Interviewer: How does an antibody grip a surface that mixes exposed hydrophobic side chains and loop backbone with charges of both signs? That is the problem posed by this site on a eukaryotic acylphosphatase.

The target sequence is: MSLRAVEYEVHGIVQGVWFRAHTQDKARQLGVVGWVMNTSQGTVKGEVQGRDAAVEEMKDWLATKGSPHSVIERCEFRNERELEALEYSSFSTKRR

The starting antibody Fv is: VH: QVQLVQSGAEVKKPGASVKVSCKAFGYTFTKYFIHWVRQAPGQGLEWVGWIYPNSGKTRYAQKFQGRVTMTRDTSISTAYMELSRLRSDDTAVYYCARWIDDYGSTDKDYWGQGTMVTVSS VL: DIQMTQSPSSVSASVGDRVTIACQASQSISDFGNWYQQRPGKAPQLLIYKASNLQSGVPSRFSGSGSGTDFTLTINSLQPEDFATYYCQQYYGRSMTFGGGTKLEIK

Computed backbone of the complex, before any changes:
């Protein structure tokens, strides 16, 4: 099984709804690493890395579920790539 | 400095409606959710719902679905909660609040002073 | 909705006592629970967020613990200003819900 990385950006009502905290919780459940942050544009962006199946499940959650009070209008994925090794040790919240 | 100022106390008959206002000061009104919470005399807290002033999007607790309407007027930084078909068990203090959405920051919750709504025959 | 069952409904204690308040969720809320303090005639104030984290400005005698369904608030060495009503709250579900409250009274 290969390791994969993908960058994401979630659009909609995604700030002020504890999206980042729920993203960390979901990432912990799935065993993926990376990061999540709020942007000045009102979106949530980050990167996910892990095993193929876990990354696919994380992508689905980011695109269709999110935090309970969020309203996801669309989710973009970019720079999907294979990895030889994980580049992060945990899933963190960034503030800038 | 952040402040939420609510309209004054209301006395209503069963079957009527009430509209409570919540005017925001000291921050960008459109960037933060406004939550509404009520508390019947001597009772606990009950979440009514939220409005996101930027879009006007709302979410209501299931108990209030069909009876509550939350609106806002961004030109005067004011949120509104209207509750229809009032009954005696709607008697409560109604609060608006801007809750922390960035836990771990130095920010805090801001609550209005509360609006007593009394429903009596 | 996720129900939050809080116990006890009231507690009578003395200054200096250790008090523990419990809250049980009707289903797992992971660690998405808060604790609020409400003094008579005042709006609630956040004490603990995400189960165990002290909100800025809250004295270290307050602590929270739990994950899943069982949560506790502990007050070590009770002070006169701590006599108030305490509420747990979940923000995991589609509706937010509060526990029924625990009134902490001076003995």
């Amino acid at each position: 099984m290969s390791l994969r990385a993908v960058e994401y950006e979630v659009h909609g009502i995604v700030q002020g709804v504890w999206f980042r905290a729920h993203t960390q919780d979901k990432a912990r459940q799935l065993g993926v690493v990376g990061w999540v942050m709020n942007t000045s544009q009102g979106t949530v962006k980050g990167e996910v890395q892990g095993r193929d199946a876990a990354v696919e499940e994380m992508k689905d959650w980011l695109a269709t579920k999110g935090s309970p009070h969020s309203v996801i209008e669309r989710c973009e994925f970019r720079n999907e790539r294979e990895l030889e090794a994980l580049e992060y040790s945990s899933f963190s919240t960034k503030r800038r | 400095q952040v402040q939420l100022v609510q309209s004054g106390a209301e006395v209503k008959k069963p079957g009527a409606s009430v509209k409570v206002s919540c005017k925001a000061f000291g921050y960008t009104f459109t960037k933060y959710f406004i939550h509404w919470v009520r508390q019947a005399p001597g009772q606990g807290l009950e979440w009514v719902g939220w409005i996101y002033p930027n879009s006007g999007k709302t979410r209501y607790a299931q108990k209030f679905q069909g009876r509550v309407t939350m609106t806002r007027d961004t030109s005067i930084s004011t949120a509104y909660m209207e509750l229809s078909r009032l009954r005696s068990d709607d008697t409560a203090v109604y609060y608006c609040a801007r809750w922390i959405d960035d836990y771990g920051s130095t920010d805090k919750d801001y609550w209005g002073q509360g609006t007593m709504v009394t429903v009596s025959s | 909705d996720i129900q939050m069952t809080q116990s006890p409904s009231s507690v009578s204690a003395s200054v200096g006592d250790r008090v523990t308040i419990a809250c049980q969720a009707s289903q797992s809320i992971s660690d998405f629970g808060n604790w609020y303090q409400q003094r008579p005639g005042k709006a609630p104030q956040l004490l603990i967020y995400k189960a165990s984290n002290l909100q800025s400005g809250v004295p270290s005698r307050f602590s929270g613990s739990g994950s899943g369904t069982d949560f506790t608030l502990t007050i070590n060495s009770l002070q006169p200003e701590d006599f108030a009503t305490y509420y747990c709250q979940q923000y995991y579900g589609r509706s937010m819900t509060f526990g029924g409250g625990t009134k902490l009274e001076i003995k």

Designer: The structures and outcomes here are all predictions, with no measured affinities behind them. Numbering runs sequentially along each chain; antibody residues are marked heavy or light, and unmarked ones are the target's. At the start, the heavy chain meets I13, G16, V17, R20 and R95, the light chain lies against the helix bearing A21, H22 and D25, and both reach W18 and H69. Each trial is compared with the baseline, the best design so far.

Interviewer: What does K to V at heavy position 57, in CDR-H2, do?

Designer: Predicted binding is improved, and this becomes the baseline. Both side chains rest against I13, but a compact, nonpolar valine probably suits that hydrophobic neighbour better than a flexible, charged lysine.

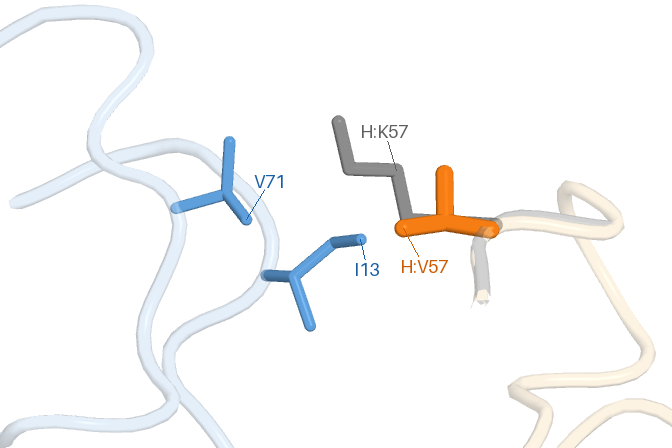
K to V at heavy position 57 near I13 and V71, with the old side chain gray, the new one orange and target residues blue. The close-ups each come from a single predicted structure, whose polar contacts are dashed; the text follows the consensus of the predictions, so the two can differ.

Interviewer: And V to N at the same position?

Designer: That variant is expected to be a much weaker binder, so valine stays. It has no reliable modelled placement, though a polar amide is plausibly a poor partner for I13.

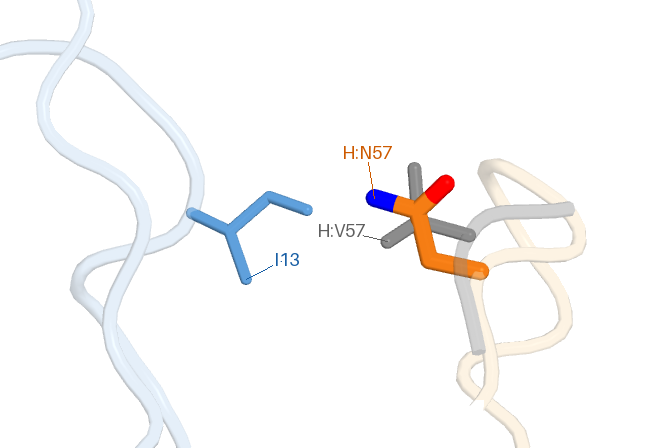
V to N at heavy position 57, beside I13.

Interviewer: In CDR-H3, what about D to T at heavy position 102 with G to P at heavy position 104?

Designer: Predicted binding is greatly reduced. In the baseline, heavy D102 forms salt bridges with R20 and R95, while heavy G104 only grazes R95. The new arrangement is uncertain; lost charge, a stiffened loop or both could be responsible.

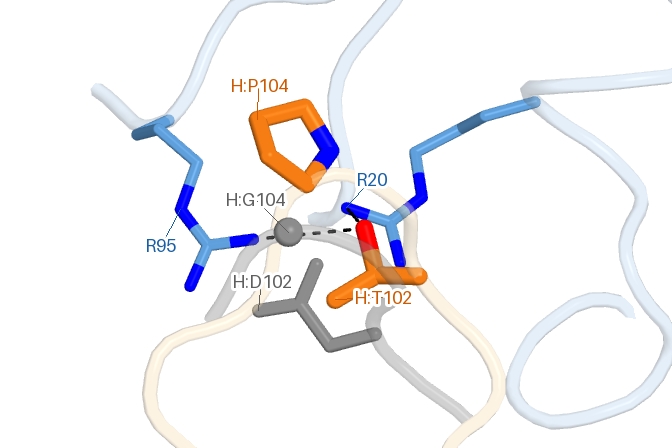
D to T at heavy position 102 and G to P at heavy position 104, with R20 and R95.

Interviewer: How does F to Y at heavy position 33, in CDR-H1, fare?

Designer: It is predicted to be strongly deleterious. Heavy F33 lies over I13, G16 and V17. I infer that this snug, nonpolar spot accommodates a hydroxyl poorly, but there is no trustworthy structure to check.

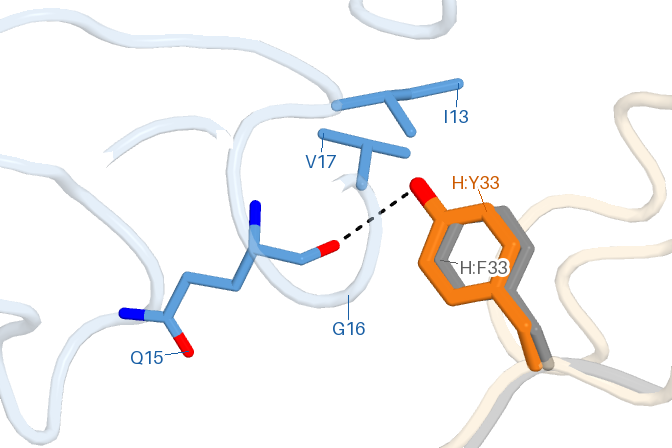
F to Y at heavy position 33, with I13, Q15, G16 and V17.

Interviewer: What about D to P at heavy position 102 alone?

Designer: The variant is predicted to bind far more weakly, and how it would sit is unclear. Proline cannot pair with R20 or R95 as aspartate does, and it also constrains the backbone, so charge and shape remain entangled.

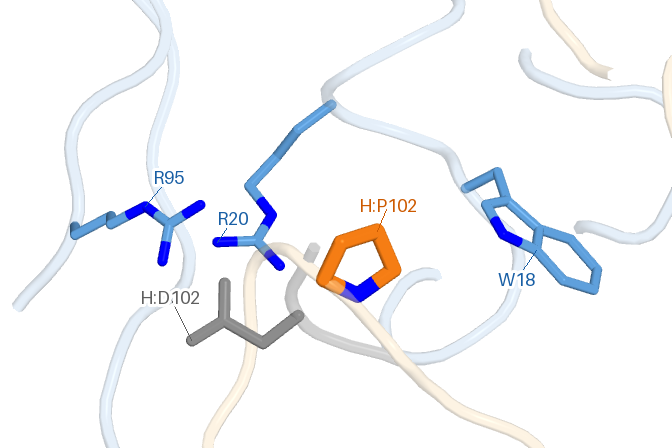
D to P at heavy position 102, with W18, R20 and R95.

Interviewer: In CDR-L1, what comes of S to R at light position 30?

Designer: Predicted binding is essentially unchanged, and serine stays. Its hydrogen bond to D25 gives way to a salt bridge, plus packing against D25 and Q29. The cost of desolvating and ordering a long arginine may cancel that gain.

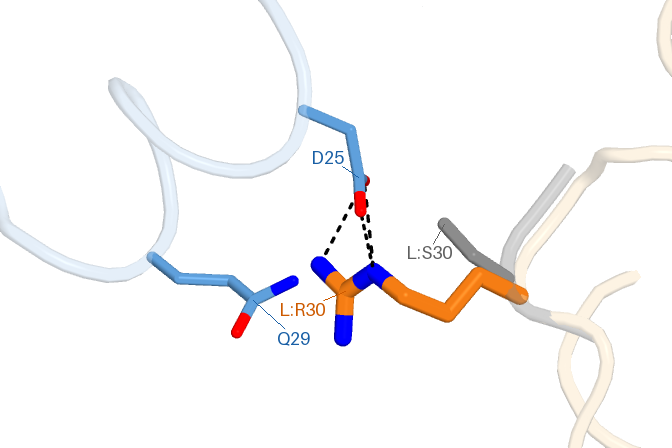
S to R at light position 30, with D25 and Q29.

Interviewer: And S to R at heavy position 105, in CDR-H3?

Designer: Predicted binding is weaker. Serine just brushes R95, and arginine finds no stable partner. Heavy D102 also loses its bridge to R95, and heavy Y103 its hold on W18. Positive charge is probably unwelcome near the target's arginines.

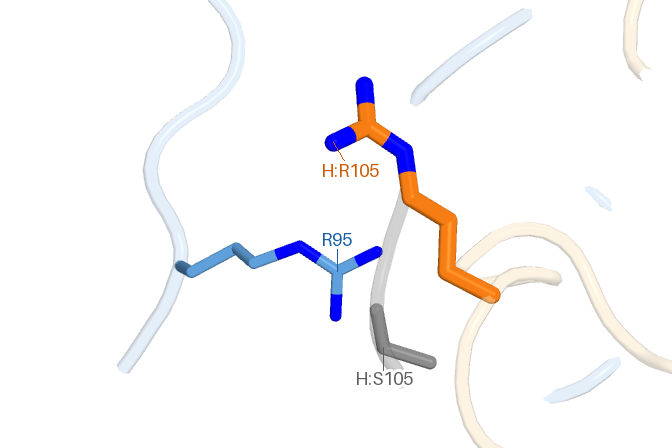
S to R at heavy position 105, near R95.

Interviewer: Suppose D to S at heavy position 101 comes with D to E at heavy position 102?

Designer: The pair is predicted to be deleterious. Beforehand, heavy D101 touches G16 and hydrogen-bonds to R20 through its own backbone, while heavy D102 bridges R20 and R95. The new contacts are uncertain, so either the lost charge or glutamate's extra length might matter.

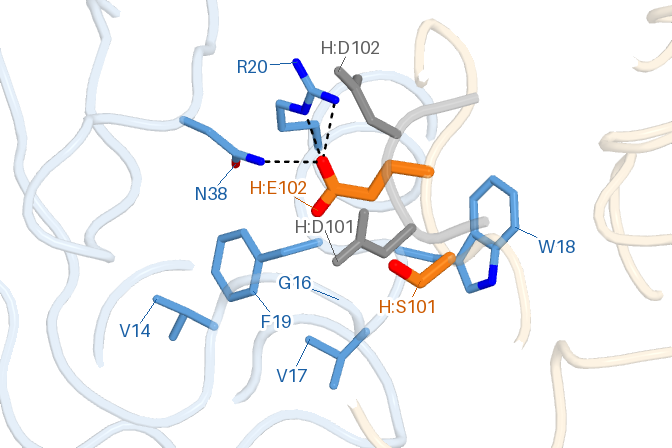
D to S at heavy position 101 and D to E at heavy position 102, near G16, W18, R20 and N38.

Interviewer: What about S to D at heavy position 105 with Y to F at light position 91, in CDR-L3?

Designer: This design is predicted to bind more tightly, and both mutations enter the baseline. Heavy D105 forms a salt bridge with R20 and a hydrogen bond to N38, while light F91 packs against W18 as tyrosine does. Heavy D101 gains a bridge to R20 and hydrogen bonds to the G16 and W18 backbone. These gains may outweigh heavy D102 losing its R95 bridge and heavy Y103 losing W18, but neither mutation can be credited alone.

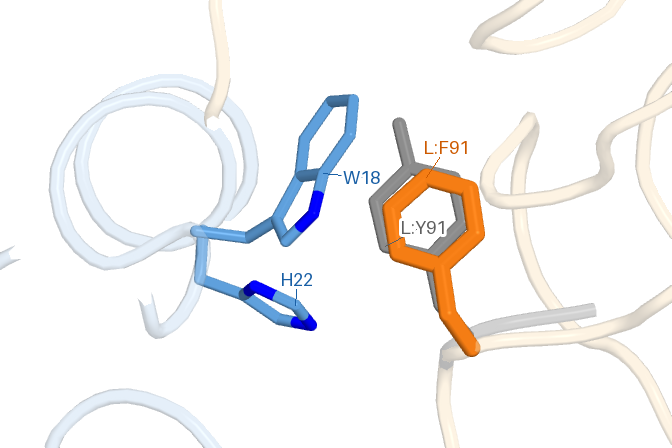
Y to F at light position 91, with W18 and H22.

Interviewer: What does F to K at light position 32, in CDR-L1, do?

Designer: Predicted binding is much weaker. Phenylalanine lies against A21, H22 and D25; lysine still touches the first two and forms a salt bridge with D25. That ion pair apparently cannot replace a broad ring covering the helix.

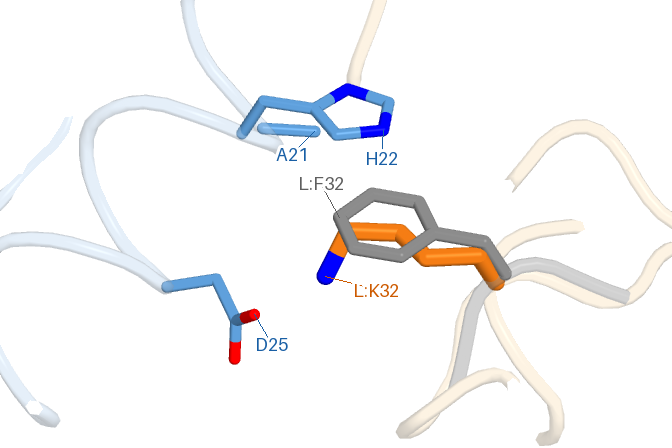
F to K at light position 32, with A21, H22 and D25.

Interviewer: And R to T at heavy position 59, in CDR-H2?

Designer: It is expected to be a weaker binder. Threonine keeps arginine's packing and hydrogen bond with H69 but loses the bond to the P68 backbone, suggesting that reach matters. Heavy W47 also leaves H69, and heavy Y103 loses contact with R20 and R95.

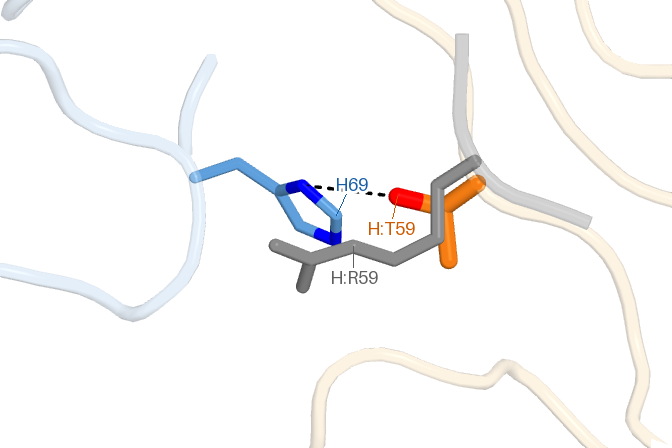
R to T at heavy position 59 beside H69, with the old binder laid onto the new pose.

Interviewer: How about D to Q at heavy position 102 with D to Y at heavy position 105?

Designer: Predicted binding is sharply reduced. Both aspartates pair with R20 in the baseline, and heavy D102 also hydrogen-bonds to the R20 and A21 backbone. Removing both charges is a likely cause, although the variant cannot be placed with confidence.

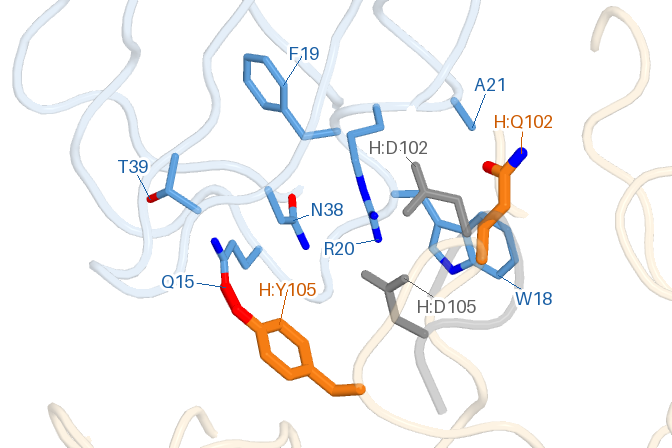
D to Q at heavy position 102 and D to Y at heavy position 105, near W18, R20, A21 and N38.

Interviewer: And D to I at heavy position 102 with D to W at heavy position 105?

Designer: Together they are predicted to be highly deleterious. Isoleucine keeps only the packing against W18, and tryptophan scarcely reaches R96. Both bridges to R20 disappear, and heavy D101 loses its bonds to the G16 and W18 backbone. Hydrophobic bulk seems a poor substitute for this polar network.

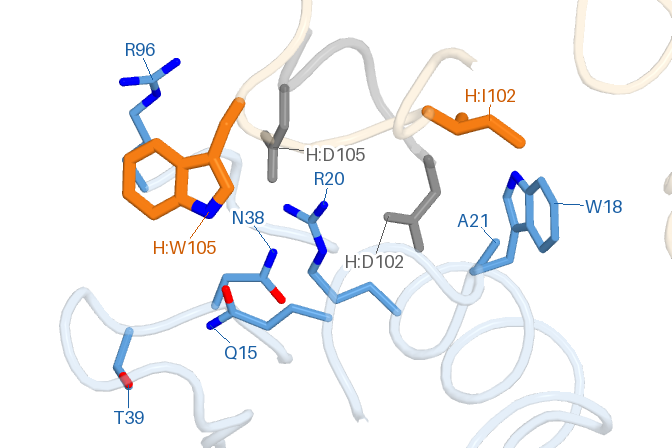
D to I at heavy position 102 and D to W at heavy position 105, near W18, R20, N38 and R96.

Interviewer: What happens with F to W at heavy position 33?

Designer: The variant is predicted to bind more weakly. Tryptophan retains I13, G16 and V17 and adds Q15, so the contacts alone do not explain it. Together with the tyrosine result, it suggests a spot sized for phenylalanine.

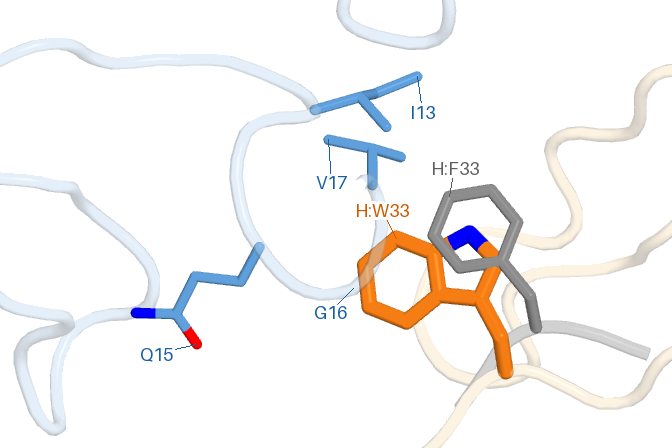
F to W at heavy position 33, with I13, Q15, G16 and V17.

Interviewer: What of D to Y at heavy position 102 with K to A at light position 50, in CDR-L2?

Designer: Predicted binding is reduced. Tyrosine still touches W18 and A21 but lacks aspartate's salt bridge and hydrogen bonds. Alanine gives up lysine's packing against W18 and A21. Either loss could account for the result.

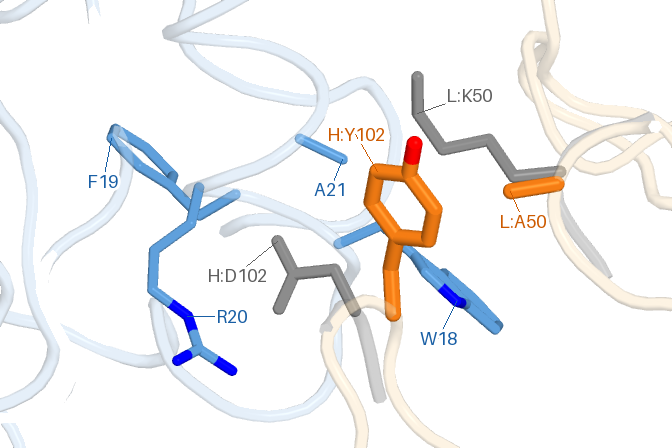
D to Y at heavy position 102 and K to A at light position 50, near W18, R20 and A21.

Interviewer: How does F to I at light position 91 fare?

Designer: It is predicted to be about neutral, so the baseline keeps phenylalanine. Isoleucine also sits against W18, suggesting that a ring is dispensable. Heavy D105 trades its N38 hydrogen bond for a bridge to R95, and heavy D101 gains a bond to the V17 backbone.

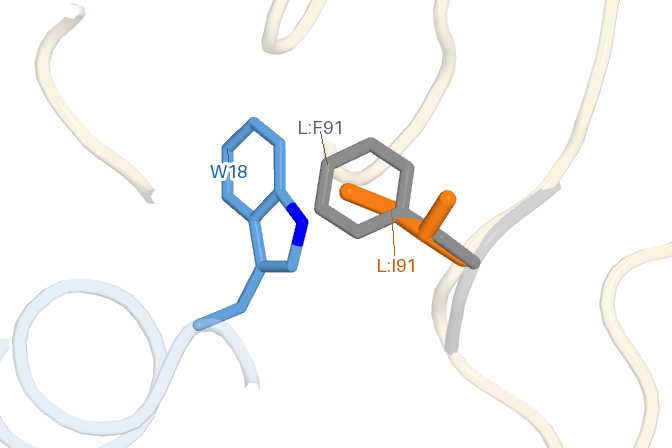
F to I at light position 91, beside W18.

Interviewer: And F to L at that position?

Designer: Predicted binding is stronger, and leucine is carried forward. It too packs against W18, while light F32 now reaches W18, light Y92 meets H22 and heavy Y103 hydrogen-bonds to T93; heavy D105 loses its bond to N38. Leucine's shape may let its neighbours settle more closely than a ring or a beta-branched isoleucine allows.

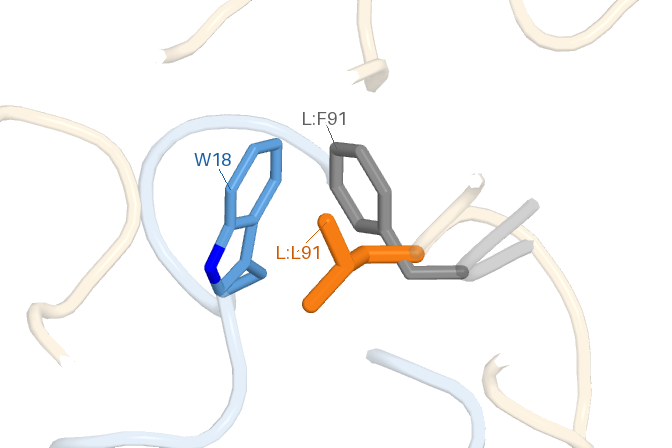
F to L at light position 91, beside W18.

Interviewer: Which design is best overall?

Designer: The one combining K to V at heavy position 57, S to D at heavy position 105 and Y to L at light position 91. It is expected to be a much stronger binder than the start, with moderate confidence in its modelled interface.

Its sequence is: VH: QVQLVQSGAEVKKPGASVKVSCKAFGYTFTKYFIHWVRQAPGQGLEWVGWIYPNSGVTRYAQKFQGRVTMTRDTSISTAYMELSRLRSDDTAVYYCARWIDDYGDTDKDYWGQGTMVTVSS VL: DIQMTQSPSSVSASVGDRVTIACQASQSISDFGNWYQQRPGKAPQLLIYKASNLQSGVPSRFSGSGSGTDFTLTINSLQPEDFATYYCQQLYGRSMTFGGGTKLEIK

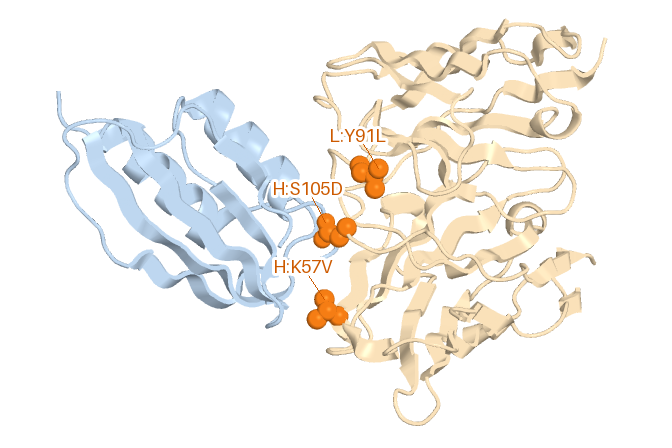
The whole final complex, with the target pale blue, the binder pale orange and side chains that differ from the start as orange spheres.

Interviewer: So what does this target want from a binder?

Designer: The predictions favor aspartates at heavy positions 101, 102 and 105 around R20, though much of that evidence comes from paired mutations. Around them, they favor well-fitted nonpolar side chains: heavy V57 against I13, heavy F33 over I13, G16 and V17, light L91 against W18, and light F32 across the helix. Long heavy R59 is preferred for reaching P68 and H69.

They argue against positive charge at heavy position 105, stripping the acids from CDR-H3, enlarging heavy F33, or putting polar side chains at heavy position 57. A new salt bridge to D25 brings no predicted gain from light position 30, and is not worth surrendering the ring of light F32.